Q: The target is a DUF4935 domain-containing protein from Methanomicrobia, possibly just one domain: MLIAETNWLESIALAQDSAAAYLLDLADSKKIEIAVPEYSIYEADGSLNRKLIKRAEKIDDALSLLGQIAQTTHYADLCEKGREILKELKKLTLDDRTEIKRVLDEIKSMVRIIPYTSDASTRAEIMFESSSPPFKVGDCRIYASILAFLELIKEEYDSIIFYTADKEDFDHSKIHEDLRNLGVEFMFDSGTCVERVER

The starting nanobody is: EVQLVESGGGVVQPGGSLRLSCAASGFRMTPYGFSWVRQAPGKGPEWVSSISSSESGTMYADSVKGRFTISRDNSKNTLYLQMNSLRPEDTALYYCARDANGRGRGEYDYSSQGTLVTVSS

A model of the two together, with the target as the first chain:
Amino acid sequence: MLIAETNWLESIALAQDSAAAYLLDLADSKKIEIAVPEYSIYEADGSLNRKLIKRAEKIDDALSLLGQIAQTTHYADLCEKGREILKELKKLTLDDRTEIKRVLDEIKSMVRIIPYTSDASTRAEIMFESSSPPFKVGDCRIYASILAFLELIKEEYDSIIFYTADKEDFDHSKIHEDLRNLGVEFMFDSGTCVERVER
Amino acid sequence: EVQLVESGGGVVQPGGSLRLSCAASGFRMTPYGFSWVRQAPGKGPEWVSSISSSESGTMYADSVKGRFTISRDNSKNTLYLQMNSLRPEDTALYYCARDANGRGRGEYDYSSQGTLVTVSS
């Protein structure tokens, strides 16, 4: 069993990590089982969508600027070409939101979903308010979901790996100790995960 | 100025329905995720439901799954919570909040004042 979070989902949706995509192919072919927190899917969807919406807003600001500059007659032709290019970029940017949704829906069909339960929400709040690793509220929600899931399924798997590319937020001695006590391997690199699961 | 103002609370019989609305002003809600939170008398805040900026990303607390539906209308800058099959334990102050995406200092960066929902026979 490989457990992955928001950064793995984002790396696949942005086509930025071939080893991450290969892990998904192994899950699709039933060679490994991957689980992801429901909160990670929610977070990836929101984060990627917000980025594209904000980019489209900045393109609108640029279109408005070109409209103002075009009031000077010797700039008008160049500004019209620039507006045509920016309108096309805005369309492509907004179209990418549909592709992100399609990719995330495809991933959801290939993985096991770790539910974000009321218990997980309560545990995350306690972690955050007590300044326990991984400290940030979103990471606490993810980690609490994973801990609750591990308590439920611990006896069902011979080998469990937690993978995150977010070393800064998750590489803490408390989390290493928790996972060690649960018999869970902790990894920060998708290539290392590929080598480990192919063994 | 960023504001969230909710409405639609009231008194209802067990098994009844209510629809809460949350109107956003001072910002466009489109790029943001939102949540409904409730606080019963003498208890701490309890997360109820969340919706992402894509509108199809929804999550529900176990206690409300199948009974409550979160939705949003970005053109009206409004968030909704449809509450069906209400129970006495759903009695609480309900408020909406904007999710603090990306490394916020709390769970939410803006919240409404709250509207009281009372479910009693």
């Amino acid at each position: 069993m490989l457990i992955a979070e928001t950064n793995w989902l984002e790396s696949i949706a942005l086509a930025q990590d071939s080893a991450a995509a290969y892990l998904l192919d192994l899950a699709d072919s039933k060679k490994i089982e991957i689980a992801v927190p429901e909160y990670s899917i929610y977070e990836a969807d929101g984060s990627l969508n917000r980025k594209l919406i904000k980019r489209a807003e900045k393109i609108d600001d640029a279109l408005s600027l070109l409209g103002q500059i075009a009031q000077t007659t010797h700039y008008a032709d160049l500004c019209e070409k620039g507006r045509e290019i920016l309108k096309e970029l805005k369309k492509l940017t907004l179209d990418d939101r549909t592709e992100i949704k399609r990719v995330l829906d495809e991933i959801k069909s290939m993985v096991r979903i770790i539910p974000y339960t009321s218990d997980a929400s309560t545990r995350a709040e306690i972690m955050f308010e007590s300044s326990s690793p991984p400290f940030k509220v979103g990471d606490c929600r993810i980690y609490a979901s994973i801990l609750a899931f591990l308590e439920l399924i611990k006896e069902e798997y011979d080998s469990i790996i937690f993978y995150t590319a977010d070393k800064e937020d998750f590489d803490h001695s408390k989390i290493h100790e928790d996972l060690r006590n649960l018999g869970v391997e902790f990894m920060f690199d998708s290539g290392t995960c590929v080598e480990r699961v192919e063994r | 100025e960023v504001q969230l103002v909710e409405s639609g609370g009231g008194v209802v019989q067990p098994g009844g329905s209510l629809r809460l609305s949350c109107a956003a002003s001072g910002f466009r809600m489109t790029p943001y995720g939102f949540s409904w939170v409730r606080q019963a008398p003498g208890k701490g805040p309890e997360w109820v439901s969340s919706i992402s900026s894509s509108e199809s990303g929804t999550m529900y607390a176990d206690s409300v799954k199948g009974r409550f539906t979160i939705s949003r209308d970005n053109s009206k800058n409004t968030l909704y919570l449809q509450m069906n099959s209400l129970r006495p334990e759903d009695t609480a102050l309900y408020y909406c909040a904007r999710d603090a995406n990306g490394r916020g200092r709390g769970e939410y960066d803006y919240s409404s004042q709250g509207t009281l929902v009372t479910v009693s026979s």

Where do they meet?

A: At a mostly helical site that includes target Y42, D45 and R141. The nanobody's CDR2 loop lies against the first two, and its E107 pairs with the third. Numbering is sequential along each chain, not an antibody scheme. All structures and binding outcomes here are computed, not measured.

Q: What does S52->M + T58->Y do in CDR2?

A: It is predicted to weaken binding greatly. S52 rests against target Y42 and hydrogen-bonds to target D45, while T58 only grazes target E38. The variant cannot be placed reliably, so its contacts are unknown.

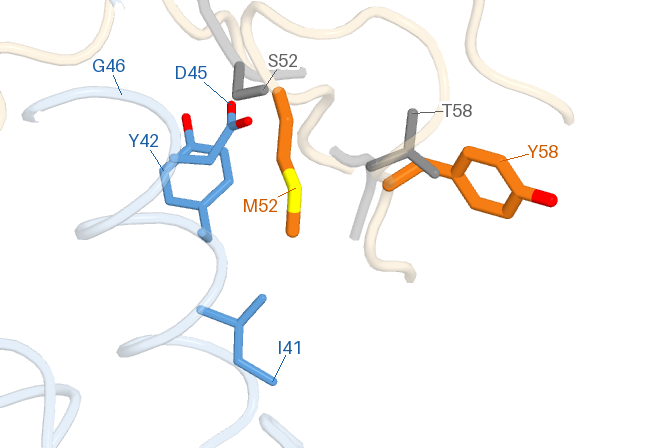
S52->M + T58->Y near target Y42 and D45, with old side chains gray, new ones orange and target residues blue. These views use one predicted model apiece and draw its polar contacts as dashes; the text follows the consensus of the predictions, so the two can differ.

Q: And S52->M + S54->V?

A: That comes out far behind in the prediction, with an uncertain pose. Both serines hydrogen-bond to target D45, and neither replacement side chain can, which may explain the loss.

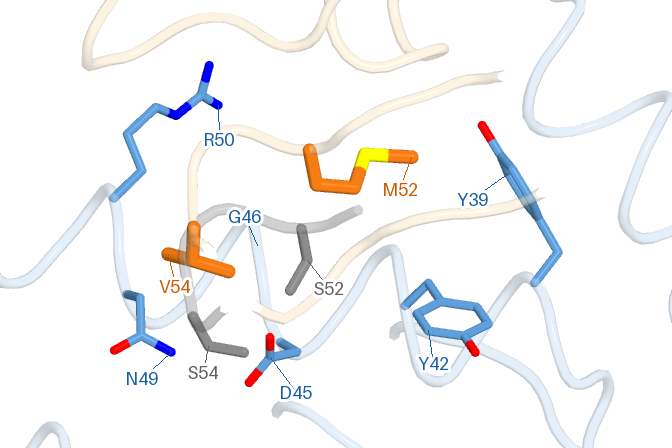
S52->M + S54->V beside target Y42, D45 and N49.

Q: What about G33->W + S52->W?

A: Predicted binding is much weaker, and no dependable pose emerges. G33, in CDR1, brushes target Y42, which S52 also touches, so two tryptophans may crowd that ring.

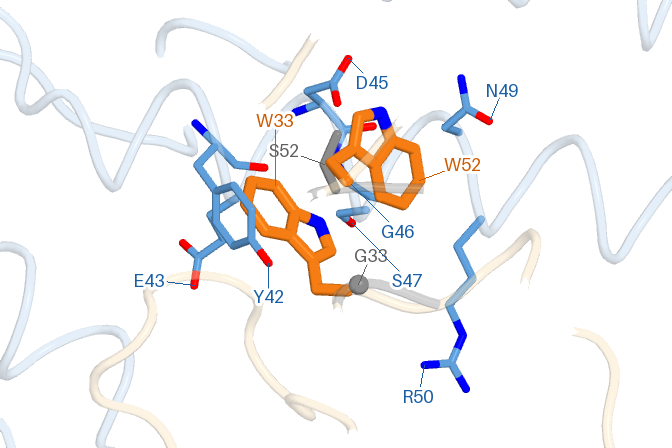
G33->W + S52->W laid onto the earlier pose, near target Y42 and D45.

Q: How does S53->N fare?

A: It comes out about level and is not kept. Asparagine preserves the hydrogen bond to the backbone of target G46 and adds contact with target G46 and I53, without evident benefit.

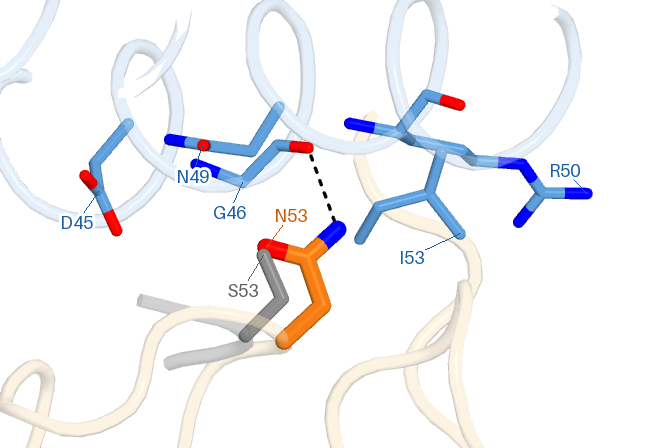
S53->N beside target G46 and I53.

Q: What happens with T30->F + M59->L?

A: The pair falls far behind in the prediction. T30, in CDR1, touches target I53, and M59, in CDR2, spans target E38, Y39, Y42 and Y116. Branched leucine might fit that patch poorly, but the pose is unresolved and either change could be responsible.

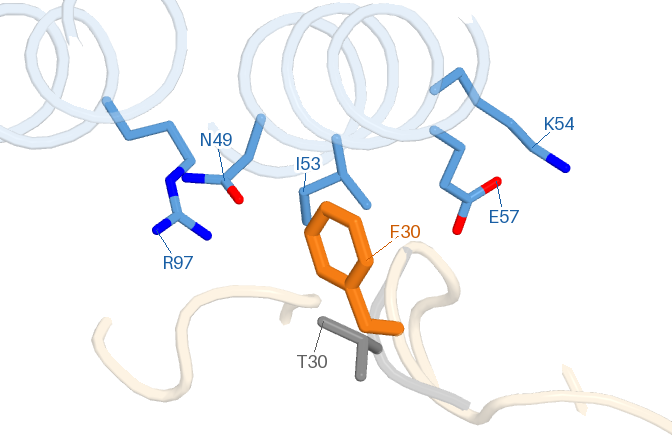
T30->F laid onto the earlier pose, near target I53 and K54.

Q: And S52->D alone?

A: It is predicted to weaken binding sharply. The placement is unreliable, but replacing a hydrogen-bond donor with a negative charge beside target D45 plausibly causes repulsion.

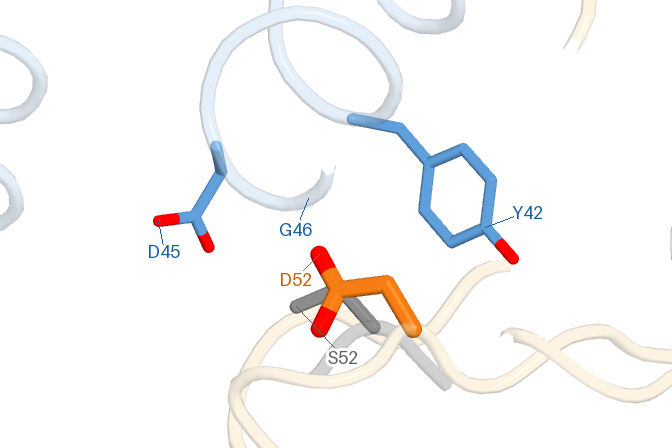
S52->D beside target Y42 and D45.

Q: What of I51->L + S52->M?

A: This trial comes out behind, so the start remains the best design so far. I51 only skims target Y42, while methionine removes the hydroxyl that binds target D45. Without a trustworthy pose, the cause stays open.

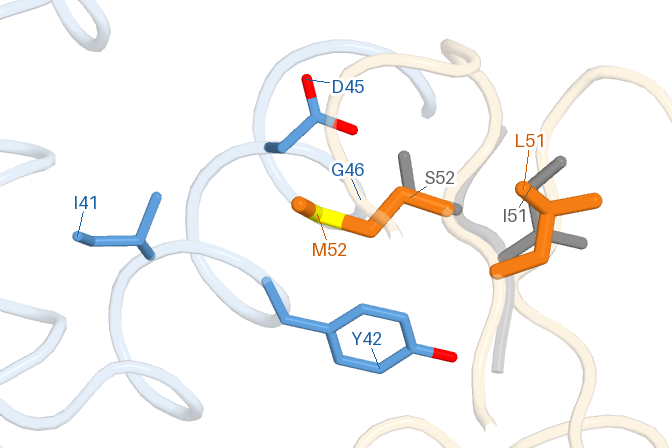
I51->L + S52->M near target I41, Y42 and D45.

Q: What does the framework change E107->S do?

A: It is predicted to strengthen binding greatly and is carried forward. Glutamate touches target V137 and forms a salt bridge with target R141, whereas serine hydrogen-bonds to target E125 and R141. Removing a negative charge near target E125 may outweigh the lost salt bridge. The nanobody also shifts, adding CDR2 contacts with target D45 and N49.

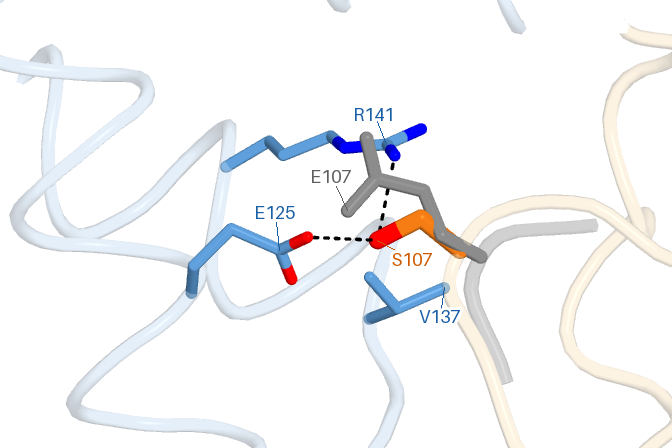
E107->S among target E125, V137 and R141.

Q: On that design, what about F34->Y + S107->Y?

A: It comes out ahead and becomes the best design so far. Y107 hydrogen-bonds to target S121 and R141 and nestles against target A124, E125, F128 and V137, a surface that could suit a ring with a polar tip. As the pose shifts, position 34 in CDR1 loses its backbone hydrogen bond to target Y42, and binder I51 gains one. Neither change can be credited alone.

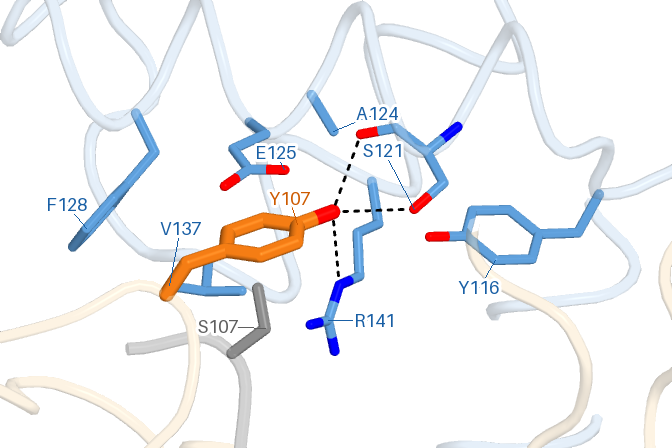
S107->Y among target S121, E125, F128 and R141.

Q: And S52->F?

A: Predicted binding is essentially unchanged, so the change is set aside. Phenylalanine gives up the hydrogen bond to target D45 but lies against target I41, Y42 and D45, perhaps an even trade.

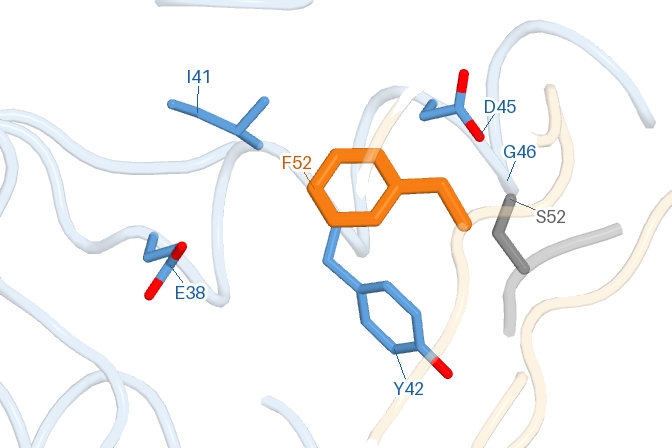
S52->F beside target I41, Y42 and D45.

Q: How about S54->M + G104->A + Y108->R?

A: The prediction puts it far behind, with no settled pose. Methionine removes the S54 hydroxyl that binds target D45. In the framework, G104 has no lasting contact and Y108 grazes target R141, which might repel an arginine. These effects cannot be separated.

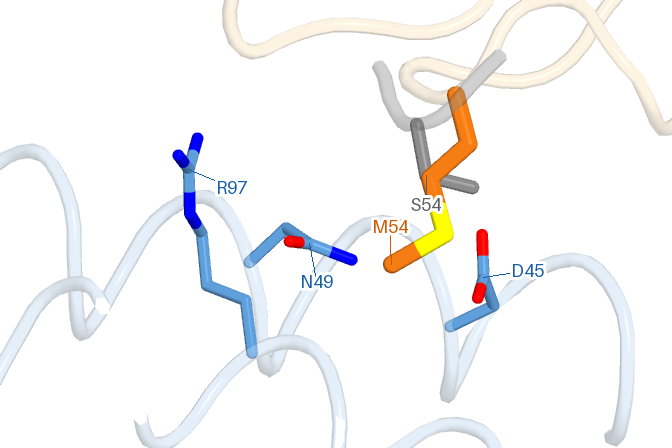
S54->M near target D45, N49 and R97.

Q: What does S53->A do?

A: It is predicted to weaken binding. Serine hydrogen-bonds to target G46 and N49, whereas alanine merely touches target D45 and N49 in a shifted pose. The lost bonds probably matter in this version of the loop.

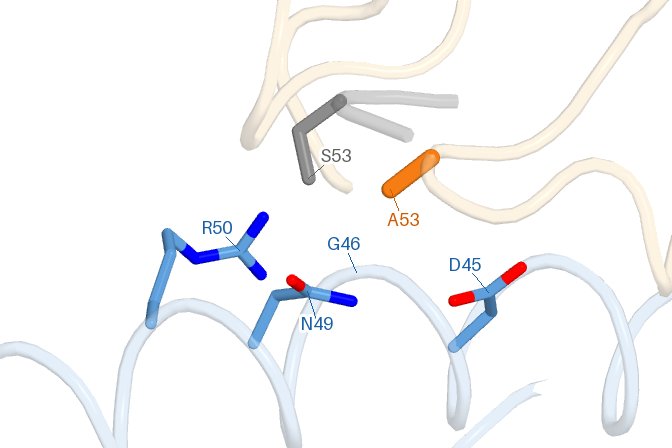
S53->A beside target D45, G46 and N49.

Q: And Y34->I?

A: It comes out far behind. Both residues hardly reach target Y42, so direct contacts do not explain this. The pose moves, and binder T30, P31 and W47 lose contacts, suggesting that the aromatic ring supports the nanobody's binding surface.

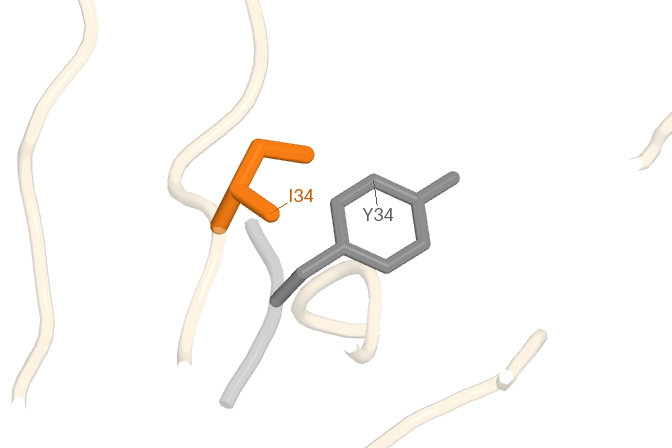
Y34->I, with no target residue close enough to draw.

Q: What about S50->D + S52->L?

A: Predicted binding drops steeply, and the pose is in doubt. Both CDR2 serines lie against target Y42. Burying a charge there could be costly, as could losing the bond from S52 to target D45.

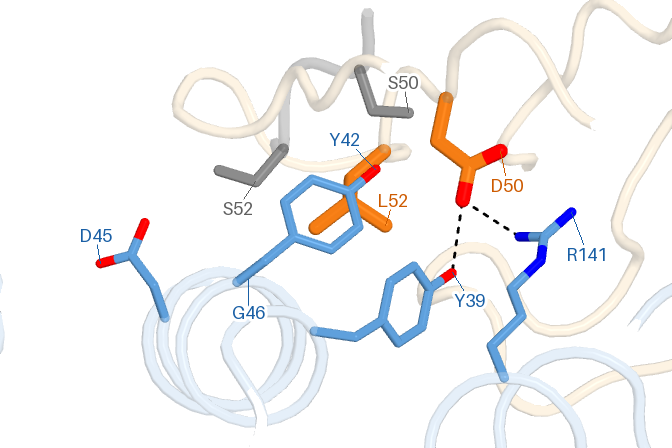
S50->D + S52->L near target Y42, D45 and R141.

Q: How does S52->F + S53->A + Y107->S fare?

A: It comes out ahead of the best design so far, and all three changes are kept. F52 lies against target I41, Y42 and D45. A53 trades serine's bonds for a backbone hydrogen bond to target D45. S107 gives up the ring's broad contact but hydrogen-bonds to target E125 and, through its backbone, target R141. Since S52->F alone is level and S53->A alone falls behind, the changes may depend on one another, though Y107->S is not isolated here.

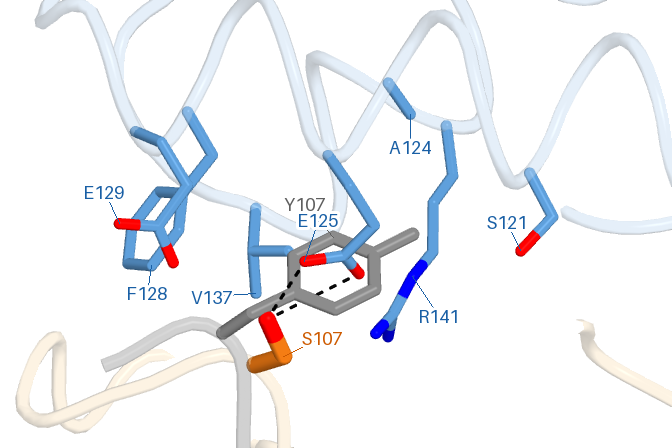
Y107->S among target E125, F128 and R141.

Q: From there, what does F52->M do?

A: It is predicted to weaken binding greatly. Methionine touches the same target residues, I41, Y42 and D45, so the contacts alone give no reason. A flat, rigid ring may fit there better than a flexible chain.

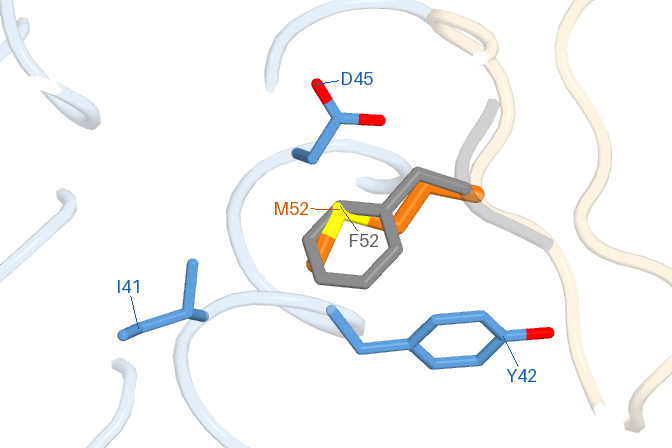
F52->M beside target I41, Y42 and D45.

Q: And S54->R + D99->Y + Y108->E?

A: That lands far behind in the prediction and cannot be positioned with confidence. S54 hydrogen-bonds to target D45, D99 in CDR3 hydrogen-bonds to target Y42, and Y108 just reaches target R141. Disturbing both central bonds at once is a plausible cause.

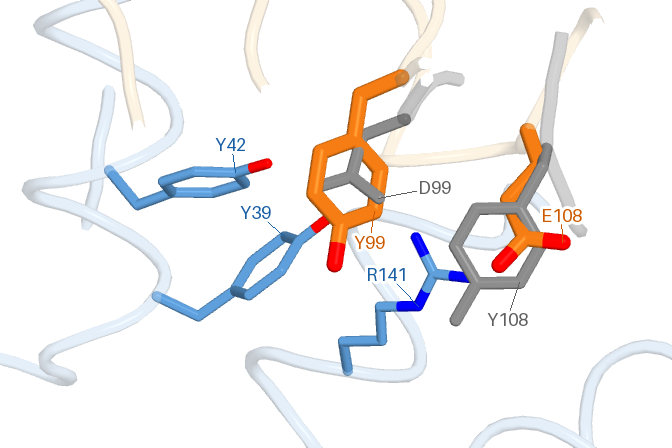
D99->Y + Y108->E laid onto the earlier pose, near target Y39, Y42 and R141.

Q: Which design is best overall?

A: The one carrying F34->Y + S52->F + S53->A + E107->S, which comes out far ahead of the start and has a confidently predicted interface.

Its sequence is: EVQLVESGGGVVQPGGSLRLSCAASGFRMTPYGYSWVRQAPGKGPEWVSSIFASESGTMYADSVKGRFTISRDNSKNTLYLQMNSLRPEDTALYYCARDANGRGRGSYDYSSQGTLVTVSS

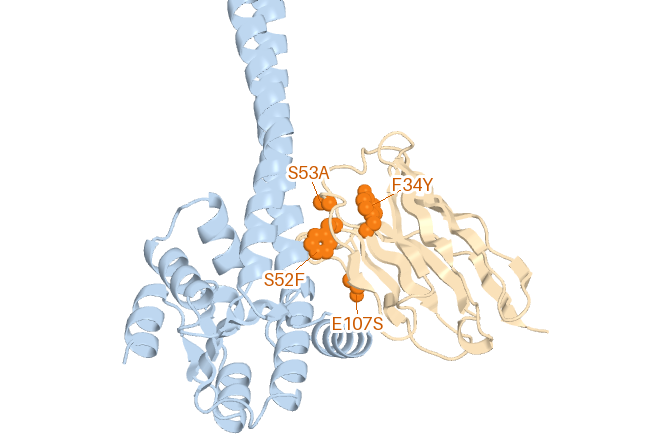
The final complex, with the target pale blue, the binder pale orange and side chains that differ from the start as orange spheres.

Q: What does this target want from a binder?

A: The predictions favor close packing around target Y42, supplied by binder S50, F52, M59 and D99, with hydrogen bonds to it from D99 and the Y34 backbone. Target D45 takes hydrogen bonds from binder S54 and the A53 backbone. Around this core, binder P31, Y32 and N101 meet target R50, and binder W47 covers target Y116, T117 and S121.

On the nanobody, they favor an aromatic residue at 34, serine or phenylalanine at 52, and an uncharged hydroxyl side chain, serine or tyrosine, at 107. Serine or asparagine serves at 53, while alanine comes out ahead only alongside F52 and S107. They disfavor acidic residues at 52 and 107, methionine at 52 and isoleucine at 34. Every combination that replaces S54 also falls far behind, so keeping that serine is the cautious choice.